# Minibinder design against a 4'-phosphopantetheinyl transferase domain

The target is a 4'-phosphopantetheinyl transferase domain-containing protein from Pseudomonadota: MPLPRRARAEPLARAWLAAQLGHDAITLPLSRTGRGRPQLGPPLDDADCSWSHSGEGLLVALGHRLRVGVDLEWLRPRPRAGELARRFFDPREADWLAARPPSTRTDAFIRLWCAKEAVLKAHGRGLSFGLDRLHIVIDDDGEPRLAGCDPALGAPADWQLRQLRPAPGYLGALAWRRPPAAPAA

The starting design is a 71-residue minibinder: MKKLTKEEAKELLKKYGLVFDDILVIFMIEKNVIDTPDGFLFRQDFYNKDGDKKTLEIIFKNNGEVLAKEL

Predicted complex (target, then binder):
């Protein structure tokens, strides 16, 4: 079945994932968990995937024997960034954001947001988890690191984060970890 | 355009810094994806690890073939 010119994110992600996995796109065992997270089933269940759509962009990740999450944000003004960070982020992040020059605050806010979203997506949680339950530190090169988190996410050291700048006008983040041990039942 | 094996396609993306550990990442701009009678054509810029920009043109065919060209 041909896809429309303005194809939806999932058909494009499915096509790319199928190509990378050497699988027919129509029968790719791609489903959603109860929380809506994409999941690859047998015989491809050694792989994990994540995608994020923003603006006209789509970011797709495929990991082997890793849990992965990506977030993509189209850069646009966020005049309430400081207010949102104060209400929903770790207080140390809100303080860090307030210390940024005003002209850089939208960029800085989006970097924190992307990193948090990528970790939550990789874990299989959504915004209801609470963005203040992760503490992201951005280094001088703009790279995020998980400095602290609720034990439900495991240990901060289990997580890897990368800032992505896939094209002009977009920021993103990639998060991954080794899969945790399978839960009992 | 050149027909690629799966390994050739992976190596092309790796050349442009879209590989992190055992993770492949792609960024696609929706309006740059064009339906063809037998698949999709997709063209956009990628940046390698050195920051060099290359424009790639990739076709995903319904029969599973992948073709690519650096522009």
């Amino acid at each position: 079945m041909p896809l429309p010119r303005r194809a939806r994110a999932e058909p494009l992600a499915r096509a790319w994932l199928a190509a990378q996995l050497g699988h027919d796109a129509i029968t790719l065992p791609l489903s959603r968990t109860g929380r809506g997270r994409p999941q690859l089933g047998p015989p491809l269940d050694d792989a994990d995937c994540s995608w994020s759509h923003s603006g006209e962009g789509l970011l797709v990740a495929l990991g082997h024997r890793l849990r992965v999450g990506v977030d993509l944000e189209w850069l646009r003004p966020r005049p309430r960034a400081g207010e949102l960070a104060r209400r929903f982020f770790d207080p140390r992040e809100a303080d860090w954001l307030a210390a940024r020059p005003p002209s850089t605050r939208t960029d800085a806010f989006i970097r924190l947001w992307c990193a948090k979203e990528a970790v939550l997506k990789a874990h299989g949680r959504g915004l209801s988890f609470g963005l203040d339950r992760l503490h992201i530190v951005i280094d001088d090169d703009g790279e995020p690191r998980l400095a602290g988190c609720d034990p439900a996410l495991g240990a901060p050291a289990d997580w890897q984060l990368r800032q992505l700048r896939p094209a002009p006008g977009y920021l993103g983040a990639l998060a991954w970890r080794r899969p945790p041990a399978a839960p009992a039942a | 355009m050149k027909k690629l094996t799966k390994e050739e396609a992976k190596e092309l993306l790796k050349k442009y810094g879209l590989v992190f550990d055992d993770i492949l990442v792609i960024f696609m701009i929706e309006k740059n994806v064009i339906d063809t009678p037998d698949g999709f054509l997709f063209r956009q810029d990628f940046y390698n690890k050195d920051g060099d920009k290359k424009t790639l043109e990739i076709i995903f065919k319904n029969n599973g073939e992948v073709l690519a060209k650096e522009l």

The binder's second strand pairs with the edge of a target sheet, with backbone hydrogen bonds along target Glu56 to His64. Side chains on one face meet target Leu59, Val68, Leu174 and Trp176, while those on the other meet a helix bearing target Leu12 and Trp16. All structures and binding effects described here come from computation, not experiment.

## The sheet face

Round 1 tests Ile23→Tyr. Binder Ile23 sits in the pairing strand, against target Leu66, Val68, Leu174 and Trp176. The predicted effect is negative. Tyrosine no longer touches Val68, and nearby binder Phe20 loses target Leu174 and Trp176. The ring is probably too bulky for this spot, and new contacts from binder Tyr47 do not compensate.

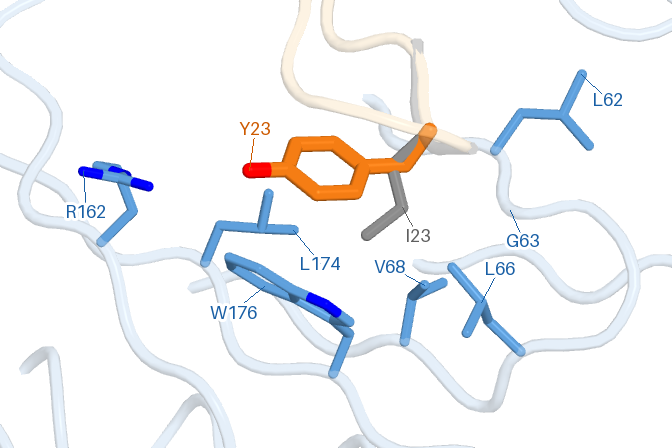
Ile23→Tyr near target Leu66, Val68, Leu174 and Trp176, with the old side chain gray, the new one orange and target residues blue. Here and below, any dashes link polar atoms that lie close in one sampled model; a bond that most other predictions lack is treated as absent in the text.

Round 2 combines Phe27→Lys and Asp35→Glu. Binder Phe27 lies among target Gly57, Leu59, Leu72, Pro166, Ala167 and Tyr170, while binder Asp35 only grazes target Leu3 and Arg5. The variant is predicted to bind worse. Glu35 forms a salt bridge with Arg5, but Lys27 keeps only Pro166, adding a hydrogen bond to its backbone. Vacating a hydrophobic pocket is the likelier cost, though the mutations are not separated.

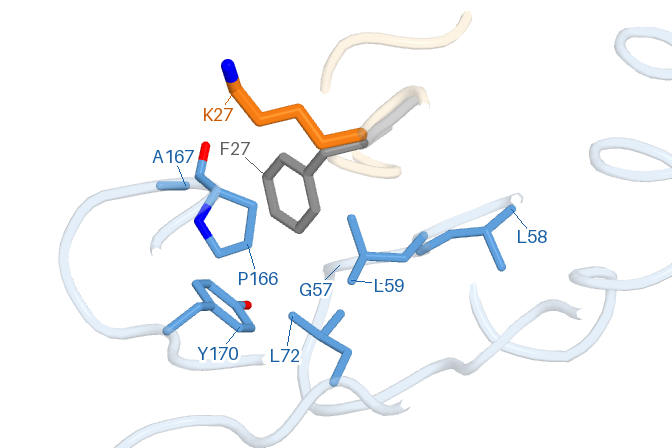
Phe27→Lys beside target Leu59, Leu72, Pro166 and Tyr170.

## The helix face and the strand pairing

In round 3, binder Leu13, a helix residue that brushes target Trp16 and Gln20, undergoes Leu13→Phe. Predicted binding is improved, and this becomes the best design so far. Phe13 makes no consistent target contact in this model, although binder Ile23 gains target Gly63. The contacts do not readily explain the gain.

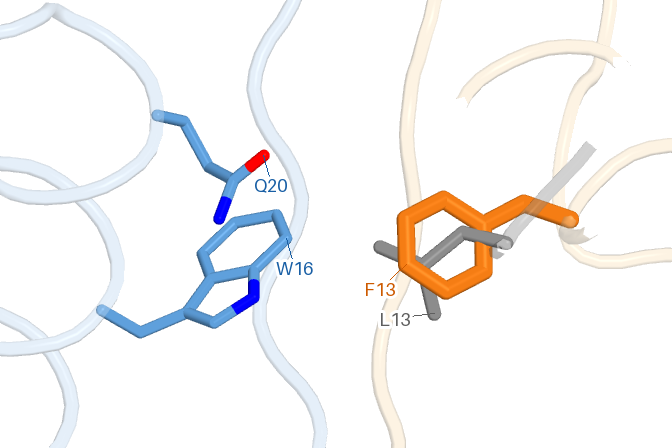
Leu13→Phe near target Trp16 and Gln20.

Round 4 makes Phe60→Trp in the binder's fifth strand, where phenylalanine rests on target Trp16 and Ala19. The mutation is predicted to be deleterious. Tryptophan keeps Trp16 but trades Ala19 for target Ala15, which suggests that the larger ring fits less comfortably against the helix.

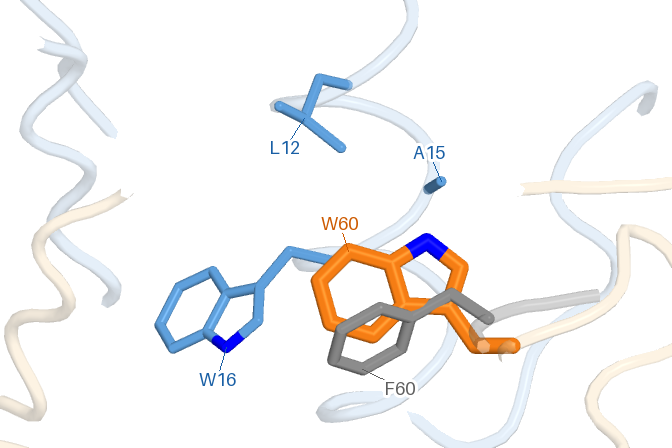
Phe60→Trp near target Leu12, Ala15 and Trp16, with the old binder overlaid on the new pose.

Round 5 tries Ile23→Asp, replacing the binder side chain that contacts target Gly63, Leu66, Val68, Leu174 and Trp176. This is predicted to destabilize the complex. The binder adopts a different pose, with Asp23 touching Leu66 and making a backbone hydrogen bond to target His64. Burying a carboxylate in the original nonpolar patch would probably be costly.

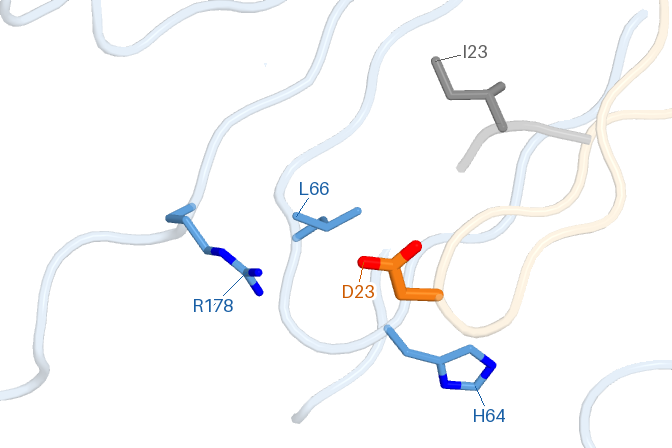
Ile23→Asp near target His64, Leu66 and Arg178, with the old binder overlaid on the new pose.

## Around the edges of the site

Round 6 introduces Gly64→Trp in the binder's last strand, where glycine has only marginal contact with target Ala19. Predicted binding is reduced. Tryptophan reaches target His23, but binder Ile23 loses target Gly63. A large side chain here may nudge the binder out of its best seating.

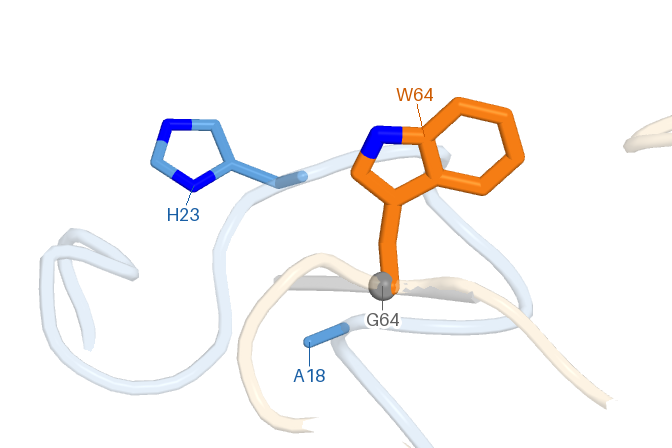
Gly64→Trp near target Ala18 and His23, with the old binder overlaid on the new pose.

Round 7 pairs Lys31→Ile with Phe60→Glu. Binder Lys31, in a loop, skims target Glu56, and binder Phe60 lies on target Trp16 and Ala19. The predicted effect is strongly negative. In a changed pose, Ile31 takes over the backbone pairing with target Val60 and Leu62, and Glu60 forms a salt bridge with target Arg162. Losing an aromatic contact and exposing a new hydrophobic residue could both encourage this rearrangement.

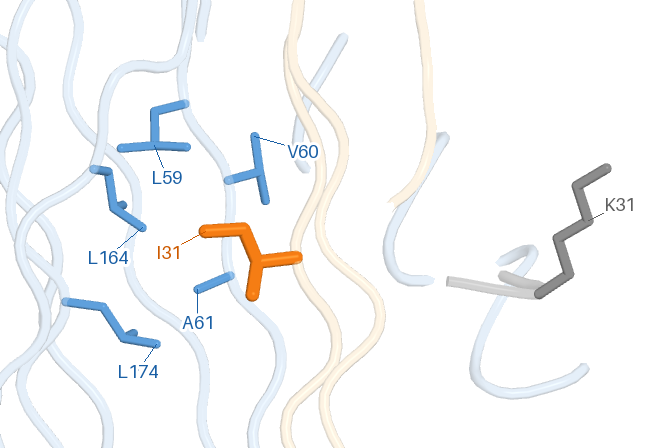
Lys31→Ile near target Leu59, Val60, Ala61 and Leu164, with the old binder overlaid on the new pose.

Round 8 applies Lys49→Leu to a binder loop residue with no persistent target contact. The mutation is predicted to be neutral and is not kept. Leucine just reaches target Arg162, apparently too lightly to matter.

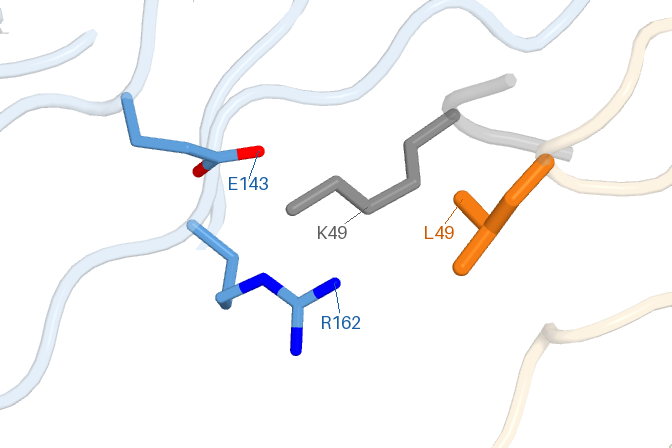
Lys49→Leu near target Glu143 and Arg162.

## The pairing strand and flanking positions

Round 9 joins Ile23→Asp and Phe27→Asn. Binder Ile23 occupies the patch around target Val68 and Trp176, and binder Phe27 the pocket by target Leu72 and Tyr170. The variant is predicted to bind far worse. No reliable pose emerges, so new contacts cannot be assigned. Asp23 is unfavorable alone, and making a second hydrophobic anchor polar plausibly deepens the loss.

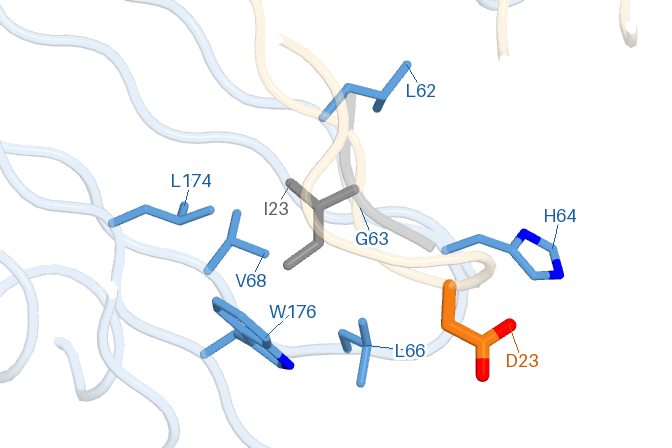
Ile23→Asp near target Leu66, Val68, Leu174 and Trp176, with the variant overlaid on the earlier design's pose.

Round 10 tests Asp22→Glu in the binder loop, at a residue whose backbone hydrogen-bonds to target His64. Predicted binding is essentially unchanged, and Asp22 stays. Glutamate preserves that bond and leans on His64, while binder Asp21 loses target Trp176. A backbone interaction can be expected to tolerate such a conservative swap.

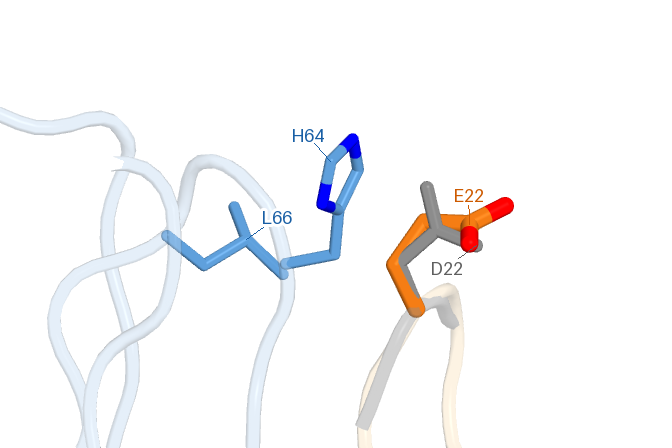
Asp22→Glu beside target His64 and Leu66.

In round 11 the mutation is Gly64→Arg, at the binder glycine bordering target Ala19. The predicted effect is negative. Arginine touches target His23 and Asp24 without forming a salt bridge, while binder Asp21 and Ile23 lose target Trp176 and Gly63, respectively. As with tryptophan, added contact at the rim seems to disturb the central fit.

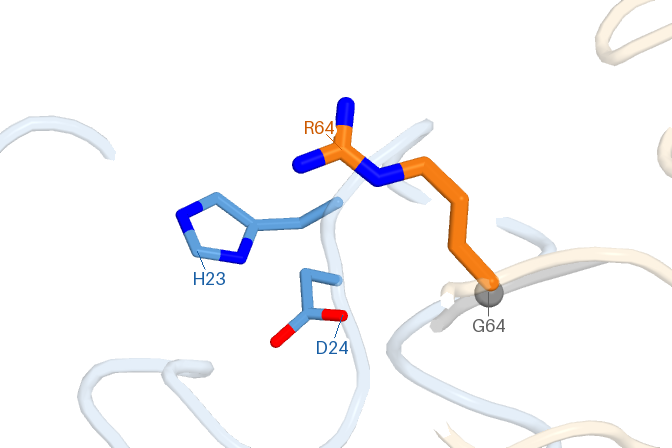
Gly64→Arg near target His23 and Asp24, with the old binder overlaid on the new pose.

Round 12 makes Leu24→Glu. Binder Leu24 contacts target Trp16 and Gln20 and pairs with the backbone of target Leu62. This is predicted to be roughly neutral, so leucine remains. Glutamate keeps Trp16 and the pairing, and hydrogen-bonds to Gln20. Elsewhere binder Asp35 gains a salt bridge with target Arg8, while binder Phe20 and Asp21 lose target Trp176, so gains and losses may cancel.

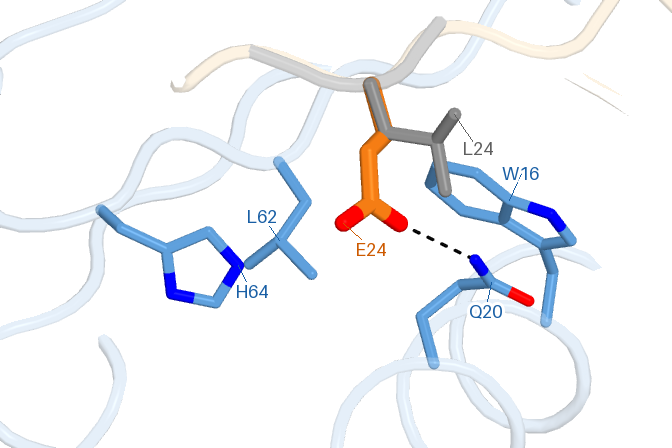
Leu24→Glu beside target Trp16, Gln20 and Leu62.

## The loop beside target Glu56

Round 13 introduces Glu30→Ile just past the pairing strand. Binder Glu30 touches target Ala7 and makes a backbone hydrogen bond with target Glu56. The mutation is predicted to stabilize the complex and joins Phe13 in the best design so far. Isoleucine retains both interactions and adds target Ala9, His53 and Leu58. A branched nonpolar side chain likely fills this largely hydrophobic corner better than a charged one.

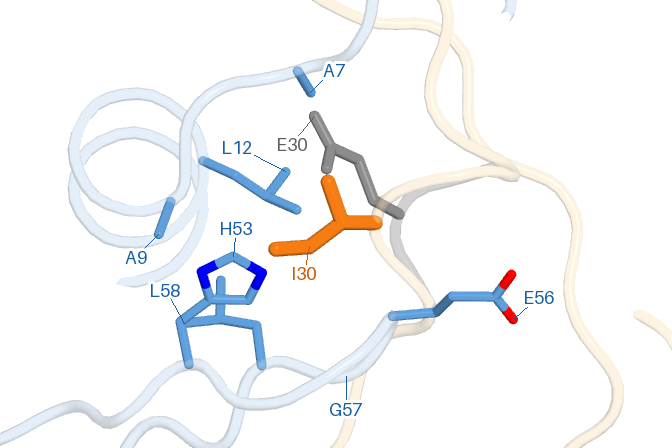
Glu30→Ile among target Ala7, Ala9, His53, Glu56 and Leu58.

## The target helix and the loop that follows it

Round 14 tries Gly64→Thr. Binder Gly64 now lies loosely against target Ala19, His23, Asp24 and Ala25. The variant is predicted to bind worse. Threonine contacts Asp24, and binder Lys6 and Phe40 also gain contacts, so the loss has no obvious source. Since tryptophan, arginine and threonine all fare worse, the position may need glycine's small size or backbone freedom.

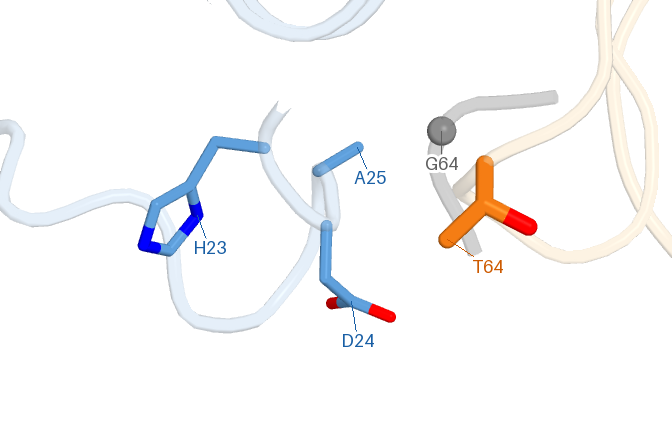
Gly64→Thr near target His23, Asp24 and Ala25.

Round 15 combines the reversion Phe13→Leu with Ile26→Ala. Binder Phe13 by now rests on target Trp16 and Gln20, while binder Ile26 contacts target Trp16 and Val60. Predicted binding is sharply reduced. Both smaller residues still touch Trp16, and Ala26 keeps its backbone hydrogen bond to Val60, but packing against Gln20 and Val60 is lost. Thinner cover around Trp16 is a plausible cause, with each mutation's share unknown.

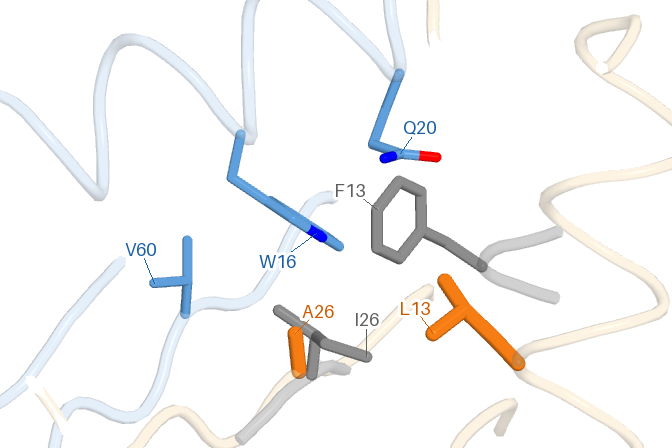
Ile26→Ala and Phe13→Leu near target Trp16, Gln20 and Val60.

Round 16 brings together Ile26→Phe and Val33→Ala. Binder Ile26 lies against target Trp16 and Val60, and binder Val33, in the third strand, against target Ala7 and Leu12. The pair is predicted to be beneficial, and both enter the best design so far. Phe26 keeps Trp16 and the backbone bond to Val60, while Ala33 keeps only Leu12. Binder Ile29 and Phe40 gain target Glu56 and Leu12, respectively, as some other contacts fade. Aromatic packing on Trp16 may help, and alanine may make room, but neither is tested alone.

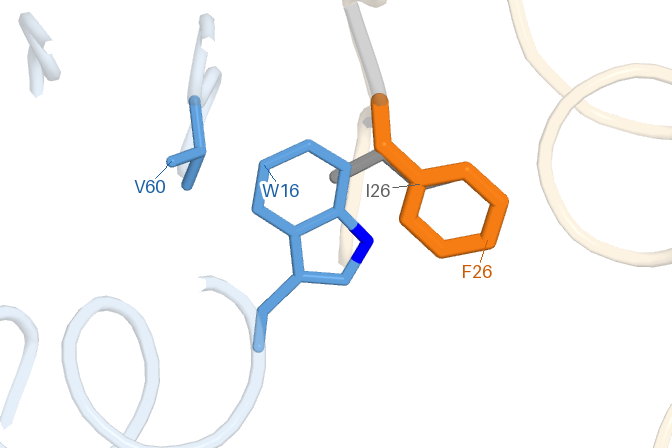
Ile26→Phe beside target Trp16 and Val60.

Round 17 tests Asn63→Gly in a binder loop that only brushes target His23 and Asp24. Predicted binding is about the same, so Asn63 is retained. Glycine sits just as loosely, suggesting that this side chain contributes little.

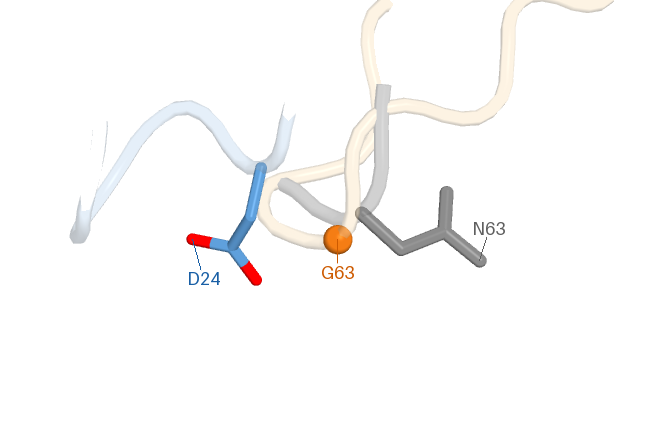
Asn63→Gly near target Asp24.

## What the target favors

The best design overall comes from round 16 and carries Leu13→Phe, Ile26→Phe, Glu30→Ile and Val33→Ala. It is predicted to bind far better than the start, with a confidently modelled interface.

Its sequence is: MKKLTKEEAKELFKKYGLVFDDILVFFMIIKNAIDTPDGFLFRQDFYNKDGDKKTLEIIFKNNGEVLAKEL

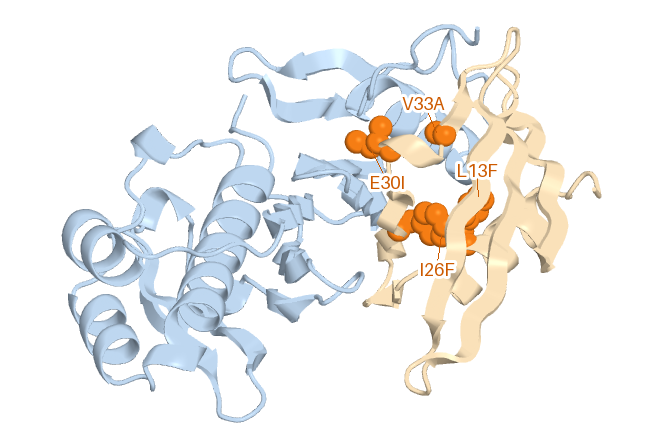
The final complex, with the target pale blue, the binder pale orange and side chains that differ from the start as orange spheres.

The predictions favor a binder strand paired with target Glu56 to His64 and flanked by hydrophobic side chains. On the sheet face, they favor isoleucine at binder position 23, against target Val68, Leu174 and Trp176, and retaining binder Phe27 by target Leu72 and Tyr170. Around target Trp16, they favor phenylalanine at binder positions 13 and 60, and at 26 when accompanied by Ala33. Binder position 30 is best served by a nonpolar residue such as isoleucine, reaching target Ala9 and Leu58.

Binder positions 22, 24, 49 and 63 tolerate the substitutions tried without predicted gain. The models argue against polar replacements for the hydrophobic anchors at binder positions 23 and 27, larger rings at 23 or 60, shrinking 13 and 26 together, and replacing binder Gly64. New salt bridges do not appear to make up for lost hydrophobic packing.